A phenylalanine near the start of a helix marks this site on the methylated-DNA--[protein]-cysteine S-methyltransferase from Actinomycetes, a DNA repair enzyme. A 94-residue minibinder faces it and the neighbouring helices and loops with a beta sheet. All structures and outcomes here come from computation, and none is measured experimentally.

Target sequence: MEVFKQTREWLAAYFAGEHPGLAAAPALRPNGTPFQREVWNLVAEIPYGETMSYGELAAELAERRGGGCMAAQAVGGAVKRNPITIIVPCHRVVGAGRSFGGYGGRLDIKAALLEHEGVDLSRFDL

Starting binder: SNPNMPYLVISVPAKNENGKPVYYTFEVTPEGVEIVGEYDDVDDEVYITPSRPLSPEAQKIVDRLKKKLEKAKGKSPKEIKKIIKEYAKELKAL

Each step mutates the binder and is compared with the reference, the best design up to that point.

## Step 1: T25S, E27Q, E38D

On the binder's second strand, T25 rests on target A74, while E27 hydrogen-bonds to target T33 and the F35 backbone and packs against P34 and F35. Binder E38 grazes target G77, K80 and R81. Is it true that T25S, E27Q and E38D would leave predicted binding unaffected?

No, it drops, and the variant has no reliable pose. Losing a methyl group at 25 or the charge at 27 could matter, but the effects cannot be separated.

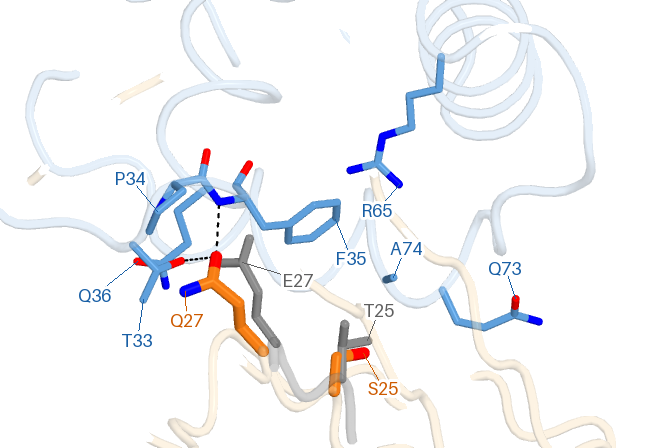
E27Q and T25S near target T33, P34, F35 and A74, with old side chains gray, new ones orange and target residues blue. The close-ups each come from a single predicted structure, whose polar contacts are dashed; the description keeps to bonds found in a majority of the models.

## Step 2: Y7N, V36I, Y39D

Binder Y7, in a loop, leans on target P34. On the third strand, V36 touches target T33, F35 and Q36, with a backbone hydrogen bond to Q36, and Y39 lies against target Q73, G76 and K80. Will Y7N, V36I and Y39D let the binder engage more strongly in the model?

Yes, much more strongly, and this becomes the reference. N7 only brushes target P34 and R65, and I36 keeps T33 and F35 but loses Q36. D39 stays on target Q73 and forms a salt bridge with K80, while binder P53 now meets target G66. The charge pair is a plausible contributor, though no mutation can be credited alone.

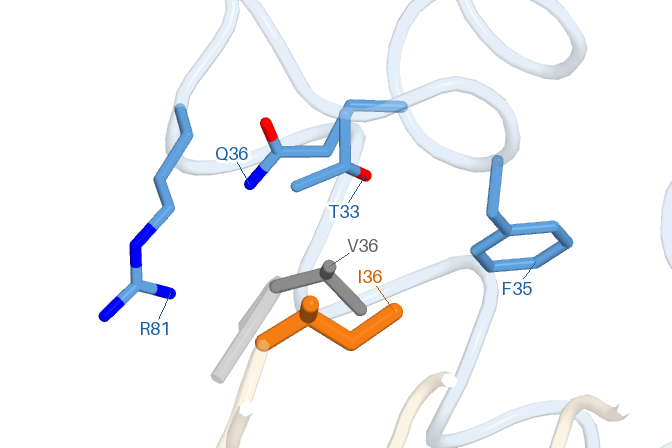
V36I beside target T33, F35, Q36 and R81.

## Step 3: E27A

Binder E27 still hydrogen-bonds to target T33 and the F35 backbone, and packs on P34 and F35. True or false: E27A would outperform the reference in predicted binding?

False, it falls far short, with no dependable pose. Alanine has neither the reach nor the carboxylate for those hydrogen bonds, which suggests that they anchor the sheet at the start of the target's helix.

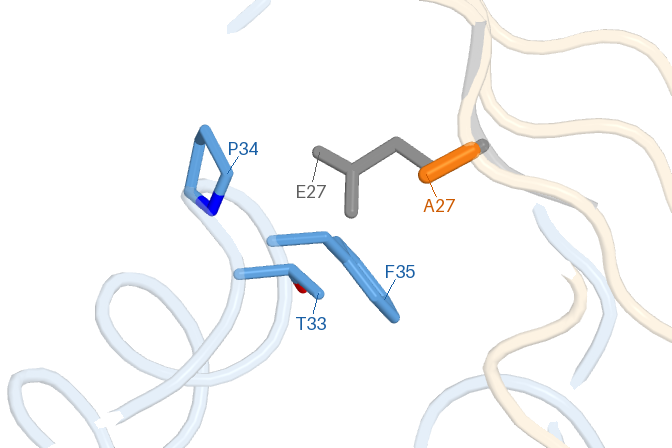
E27A, laid onto the reference pose, near target T33, P34 and F35.

## Step 4: Y23V

Binder Y23, on the second strand, packs against target Q73. Would dropping Y23V from the panel mean missing a better predicted binder?

No, modelled binding declines. Valine still touches target Q73, but its small branched side chain probably covers the glutamine less well than a broad ring does.

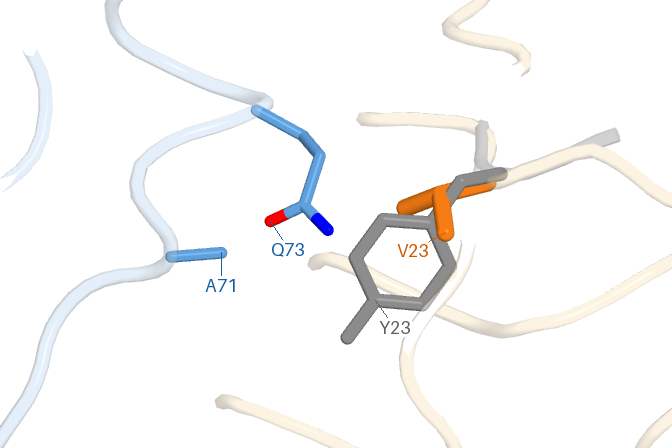
Y23V beside target A71 and Q73.

## Step 5: I36V, Y47M, T49F

Binder I36 contacts target T33 and F35. On the fourth strand, Y47 covers target C69, M70 and A71, and T49 touches target A62 and M70, with hydrogen bonds to R65 and the C69 backbone. What is the verdict on I36V, Y47M and T49F: tighter, looser or the same predicted binding?

Much looser. V36 regains target Q36, and binder I35 makes a backbone hydrogen bond to target R81, but M47 loses target M70 and P53 leaves target G66. F49 spreads over target A62, R65 and G67 through M70 without either of threonine's hydrogen bonds. The added packing may be a poor trade for those bonds.

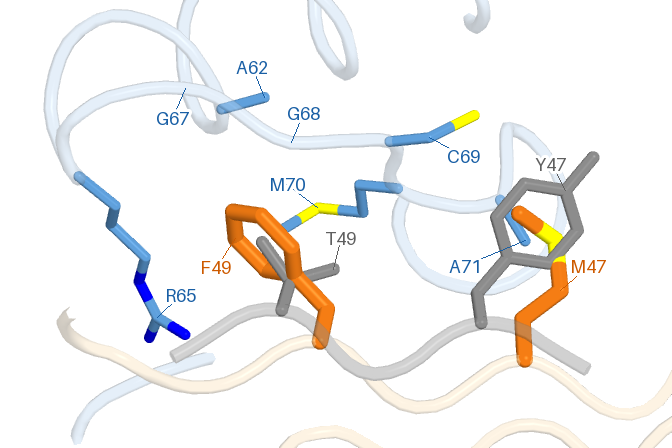
T49F and Y47M against target A62, R65 and G67 through A71.

## Step 6: D39G, Y47F, R52W

Binder D39 touches target Q73 and pairs with K80, Y47 covers target C69 through A71, and loop residue R52 skims target R65. Is it true that D39G, Y47F and R52W would leave computed binding unchanged?

No, it weakens. F47 and W52 keep their predecessors' contacts and binder Y23 gains target A71, but G39 makes no lasting contact. The missing salt bridge is the likeliest cause, though it is not tested alone.

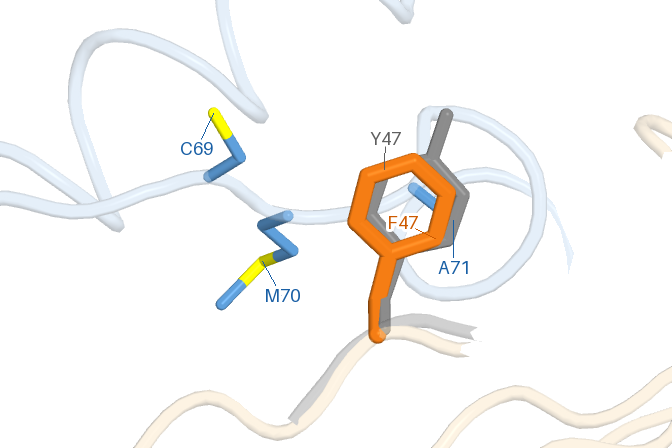
Y47F over target C69, M70 and A71.

## Step 7: E27D, D41E, S51Y

Binder E27 bonds to target T33 and F35. In the binder's loops, D41 has a backbone hydrogen bond to target Q73, and S51 lightly touches target R65. Will E27D, D41E and S51Y give stronger predicted binding?

No, far weaker, and no clear pose emerges. Aspartate keeps the charge at 27 but is a carbon shorter, so it may not reach its partners. The loop mutations could also contribute.

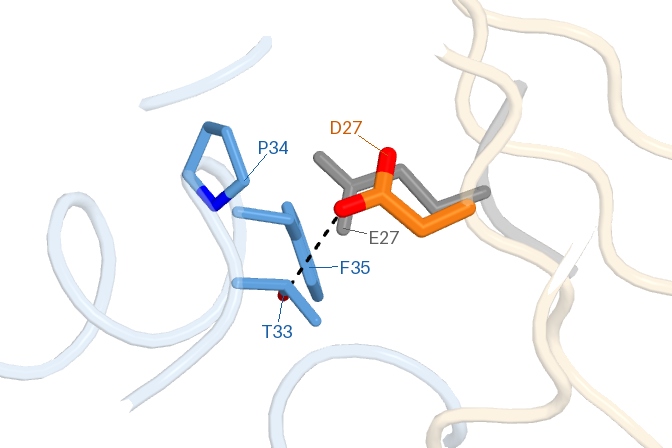
E27D near target T33, P34 and F35.

## Step 8: E27T, D41E, D43G

Besides E27's bonds to target T33 and F35 and D41's bond to target Q73, this step involves binder D43, which just reaches Q73. True or false: E27T, D41E and D43G would beat the reference in the model?

False, they trail it badly, and the binder's placement is uncertain. Threonine can hydrogen-bond but is short and neutral. That fits a need for glutamate at 27, although glycine may also loosen the loop.

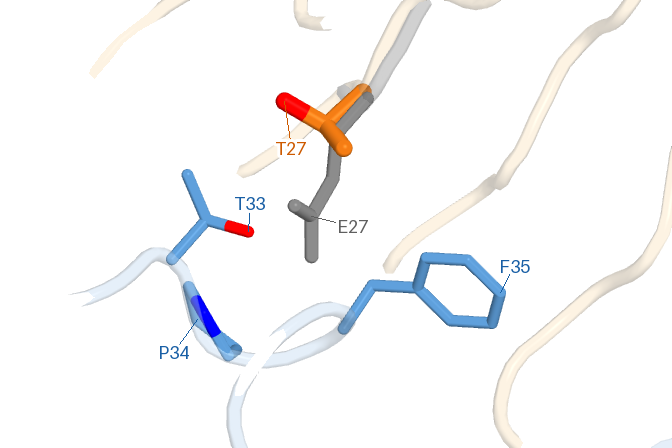
E27T, laid onto the reference pose, near target T33, P34 and F35.

## Step 9: I36R

Binder I36 sits against target T33 and F35. Would setting I36R aside mean overlooking a design predicted to bind better?

No, expected binding falls steeply, and the model cannot place the binder with confidence. A long, charged arginine probably fits poorly where compact, nonpolar valine and isoleucine both nestle against the phenylalanine.

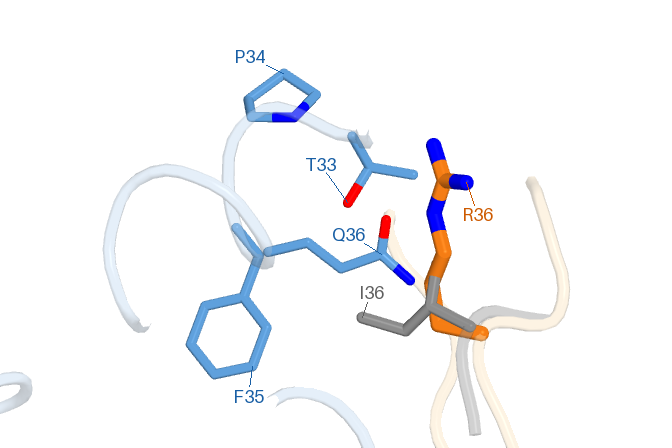
I36R, laid onto the reference pose, beside target T33 through Q36.

## Step 10: V9I, T29R, P53Y

Binder V9, on the first strand, packs against target F35. Binder T29 grazes target P34, and P53 rests on target G66. Do V9I, T29R and P53Y make predicted binding tighter, looser or the same?

Far looser, with no trustworthy pose. All three side chains grow, so crowding is plausible, perhaps even from one extra carbon beside target F35. No single culprit can be identified.

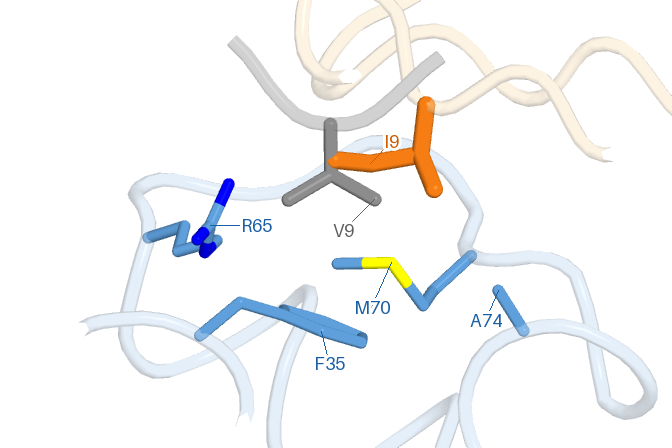
V9I among target F35, R65, M70 and A74.

## Step 11: T29Y, I48M, P53E

Binder T29 and I48 make glancing contact with target P34 and C69 respectively, and P53 lies on target G66. Is it true that T29Y, I48M and P53E would make no difference to modelled binding?

No, it decreases. M48 still skims target C69, while Y29 and E53 hold no persistent contact. Proline's rigid ring may suit the exposed backbone of target G66 better than a flexible, charged chain, but the change at 29 could matter too.

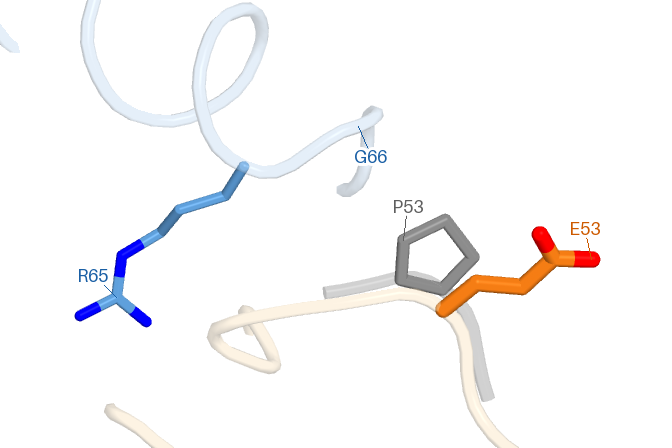
P53E near target R65 and G66.

## Step 12: V22T

Binder V22, on the second strand, has no regular contact with the target. Will V22T let the binder engage more strongly in the prediction?

Yes, more strongly, and it is carried forward as the reference. T22 also stays clear of the target, but neighbouring Y23 now packs on target A71. Threonine may subtly adjust the strand. The contacts do not fully explain the gain, since the same A71 contact appears in step 6.

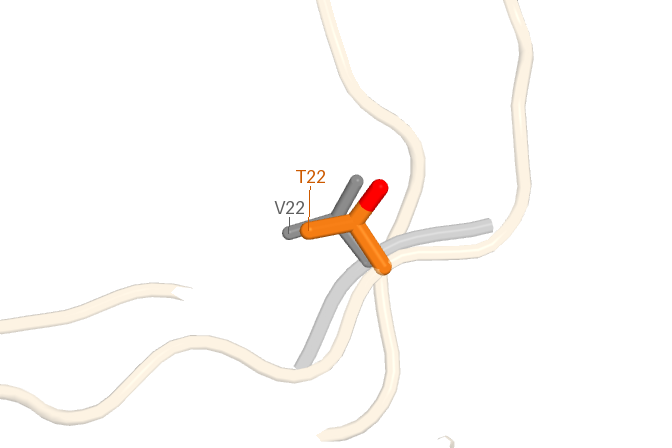
V22T, with no target residue close enough to be drawn.

## Step 13: V9N, Y23F, Y47F

Binder V9 touches target F35, Y23 touches target A71 and Q73, and Y47 spans target C69 through A71. True or false: V9N, Y23F and Y47F would improve on the reference's computed binding?

False, the variant does far worse and lacks a credible pose. Y47F is compatible with a pose in step 6, so suspicion falls more on polar asparagine facing the target's aromatic ring, or on the hydroxyl lost at 23.

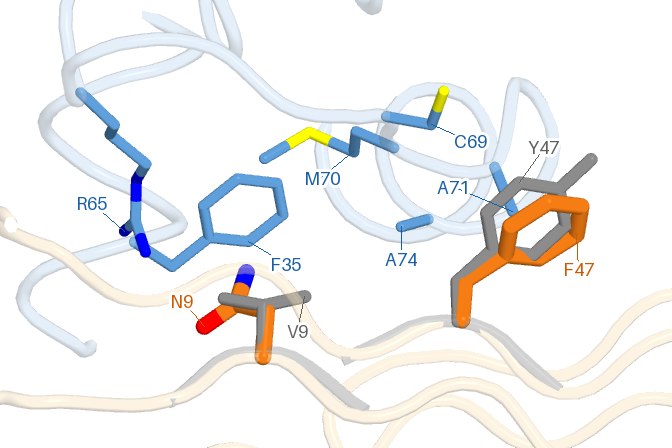
V9N and Y47F, laid onto the reference pose, near target F35, C69, M70 and A71.

## Step 14: T29E

In the current reference, binder T29 packs against target P34. Would leaving out T29E mean missing a stronger predicted binder?

No, computed binding declines. E29 still packs on target P34, so the contacts give no clear reason. A small, neutral side chain may simply suit the proline's nonpolar ring better.

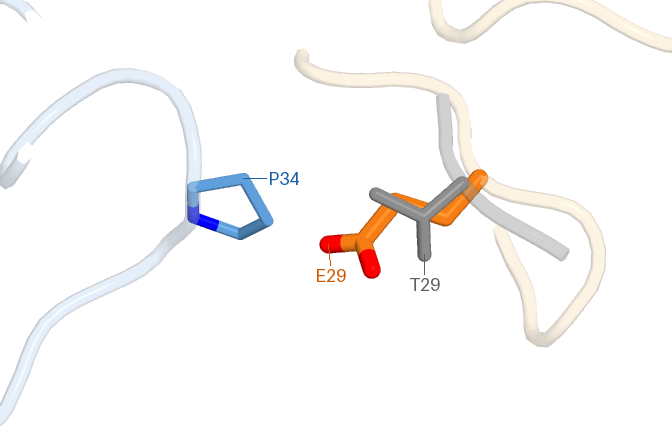
T29E beside target P34.

## Step 15: V9M, T25A, D43Q

Binder V9 and T25 rest on target F35 and A74 respectively, and D43 brushes target Q73. Is predicted binding tighter, looser or the same with V9M, T25A and D43Q?

Much looser, and the pose is unresolved. Methionine and alanine both give up the beta branching that favors strands, and both may fit the target less snugly. Their individual effects remain unknown.

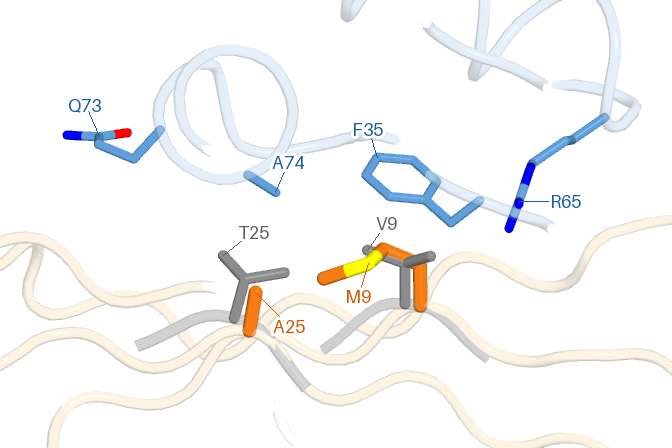
V9M and T25A near target F35, R65, Q73 and A74.

## Step 16: V9A, Y23V, S51T

Binder V9 meets target F35, Y23 covers target A71 and Q73, and S51 skims target R65. Is it true that V9A, Y23V and S51T would leave expected binding intact?

No, it drops sharply, with no reliable pose. Y23V alone costs less and keeps a pose in step 4, though on an earlier reference. Alanine may add to the loss by leaving a gap beside target F35.

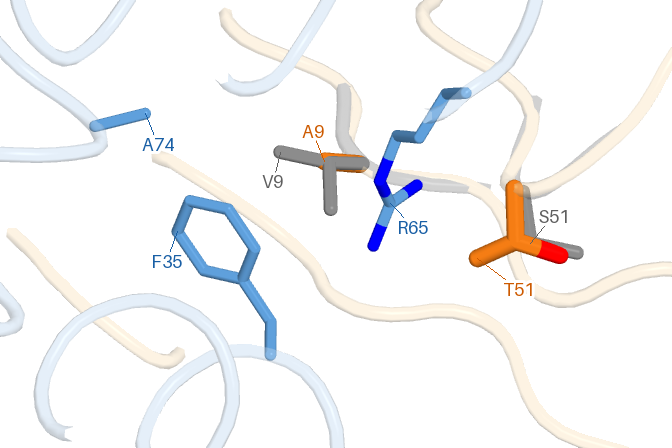
V9A and S51T, laid onto the reference pose, near target F35, R65 and A74.

## Step 17: V12R

Binder V12, on the first strand, makes no sustained contact with the target. Will V12R strengthen modelled binding?

No, it stays about the same, and the reference is kept. R12 does not engage the target either, which probably explains why so large a chemical change is tolerated.

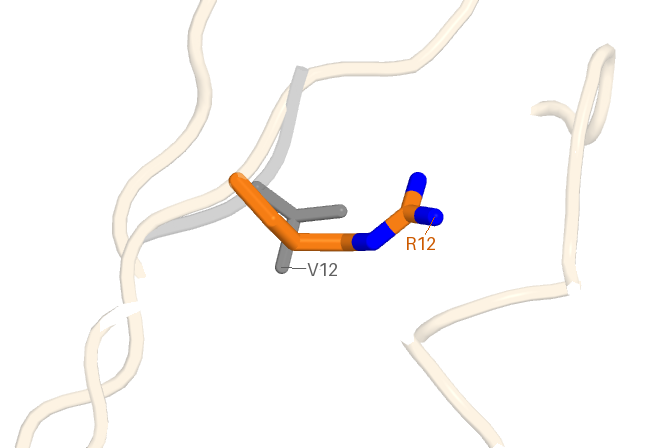
V12R, with no target residue near enough to be drawn.

## Step 18: T49Y

Binder T49 packs on target A62 and M70, with a backbone hydrogen bond to target R65 and another hydrogen bond to the C69 backbone. True or false: T49Y would outperform the reference in predicted binding?

False, it underperforms by a wide margin, and no convincing pose remains. Tyrosine's hydroxyl is probably too far out to replace threonine's. As with phenylalanine in step 5, a large ring seems ill suited to this close approach to the target's loop.

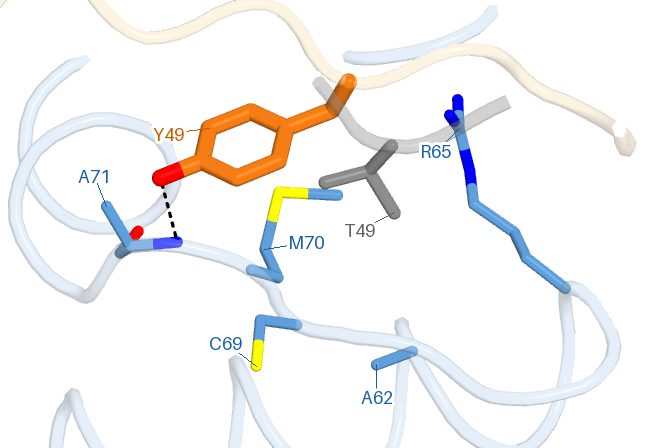
T49Y near target A62, R65, C69, M70 and A71.

## What the target wants

The best design overall comes from step 12 and carries Y7N, V22T, V36I and Y39D. It is predicted to bind far better than the starting binder, with a confidently modelled interface.

Final binder: SNPNMPNLVISVPAKNENGKPTYYTFEVTPEGVEIIGEDDDVDDEVYITPSRPLSPEAQKIVDRLKKKLEKAKGKSPKEIKKIIKEYAKELKAL

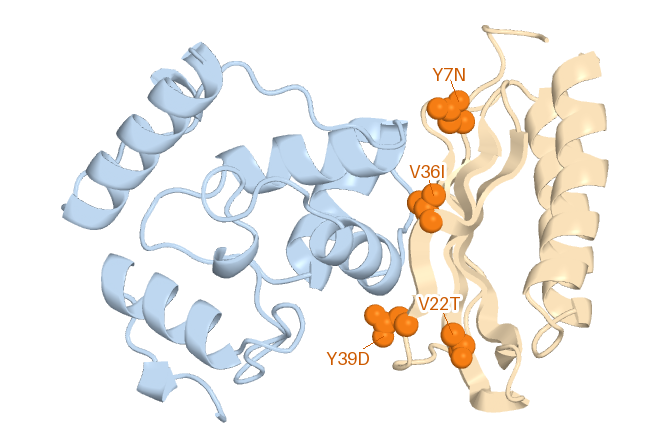
The final complex, with the target pale blue, the binder pale orange and the side chains that differ from the start as orange spheres.

Around target F35, the predictions favor glutamate at binder position 27, hydrogen-bonded to target T33 and the F35 backbone, and compact nonpolar side chains at 9 and 36. Every variant that replaces E27 or V9 loses its pose, although only E27A is tested alone. Binder T29 suits the neighbouring target P34.

Along the target helix that carries Q73, they favor tyrosine at binder position 23 over target A71 and Q73, threonine at 25 on target A74, and aspartate at 39 paired with target K80, while the backbone of binder D41 bonds to Q73. At the target's loop, they favor a small hydrogen-bonding threonine at 49, an aromatic ring at 47 over target C69 through A71, and proline at 53 on target G66. Support for 25, 39, 47 and 53 comes only from combined mutations. Away from the interface, threonine at 22 helps for unclear reasons.

The predictions argue against shortening or neutralizing binder E27, resizing V9, shrinking Y23, placing arginine at 36 or glutamate at 29, and putting a large ring at 49.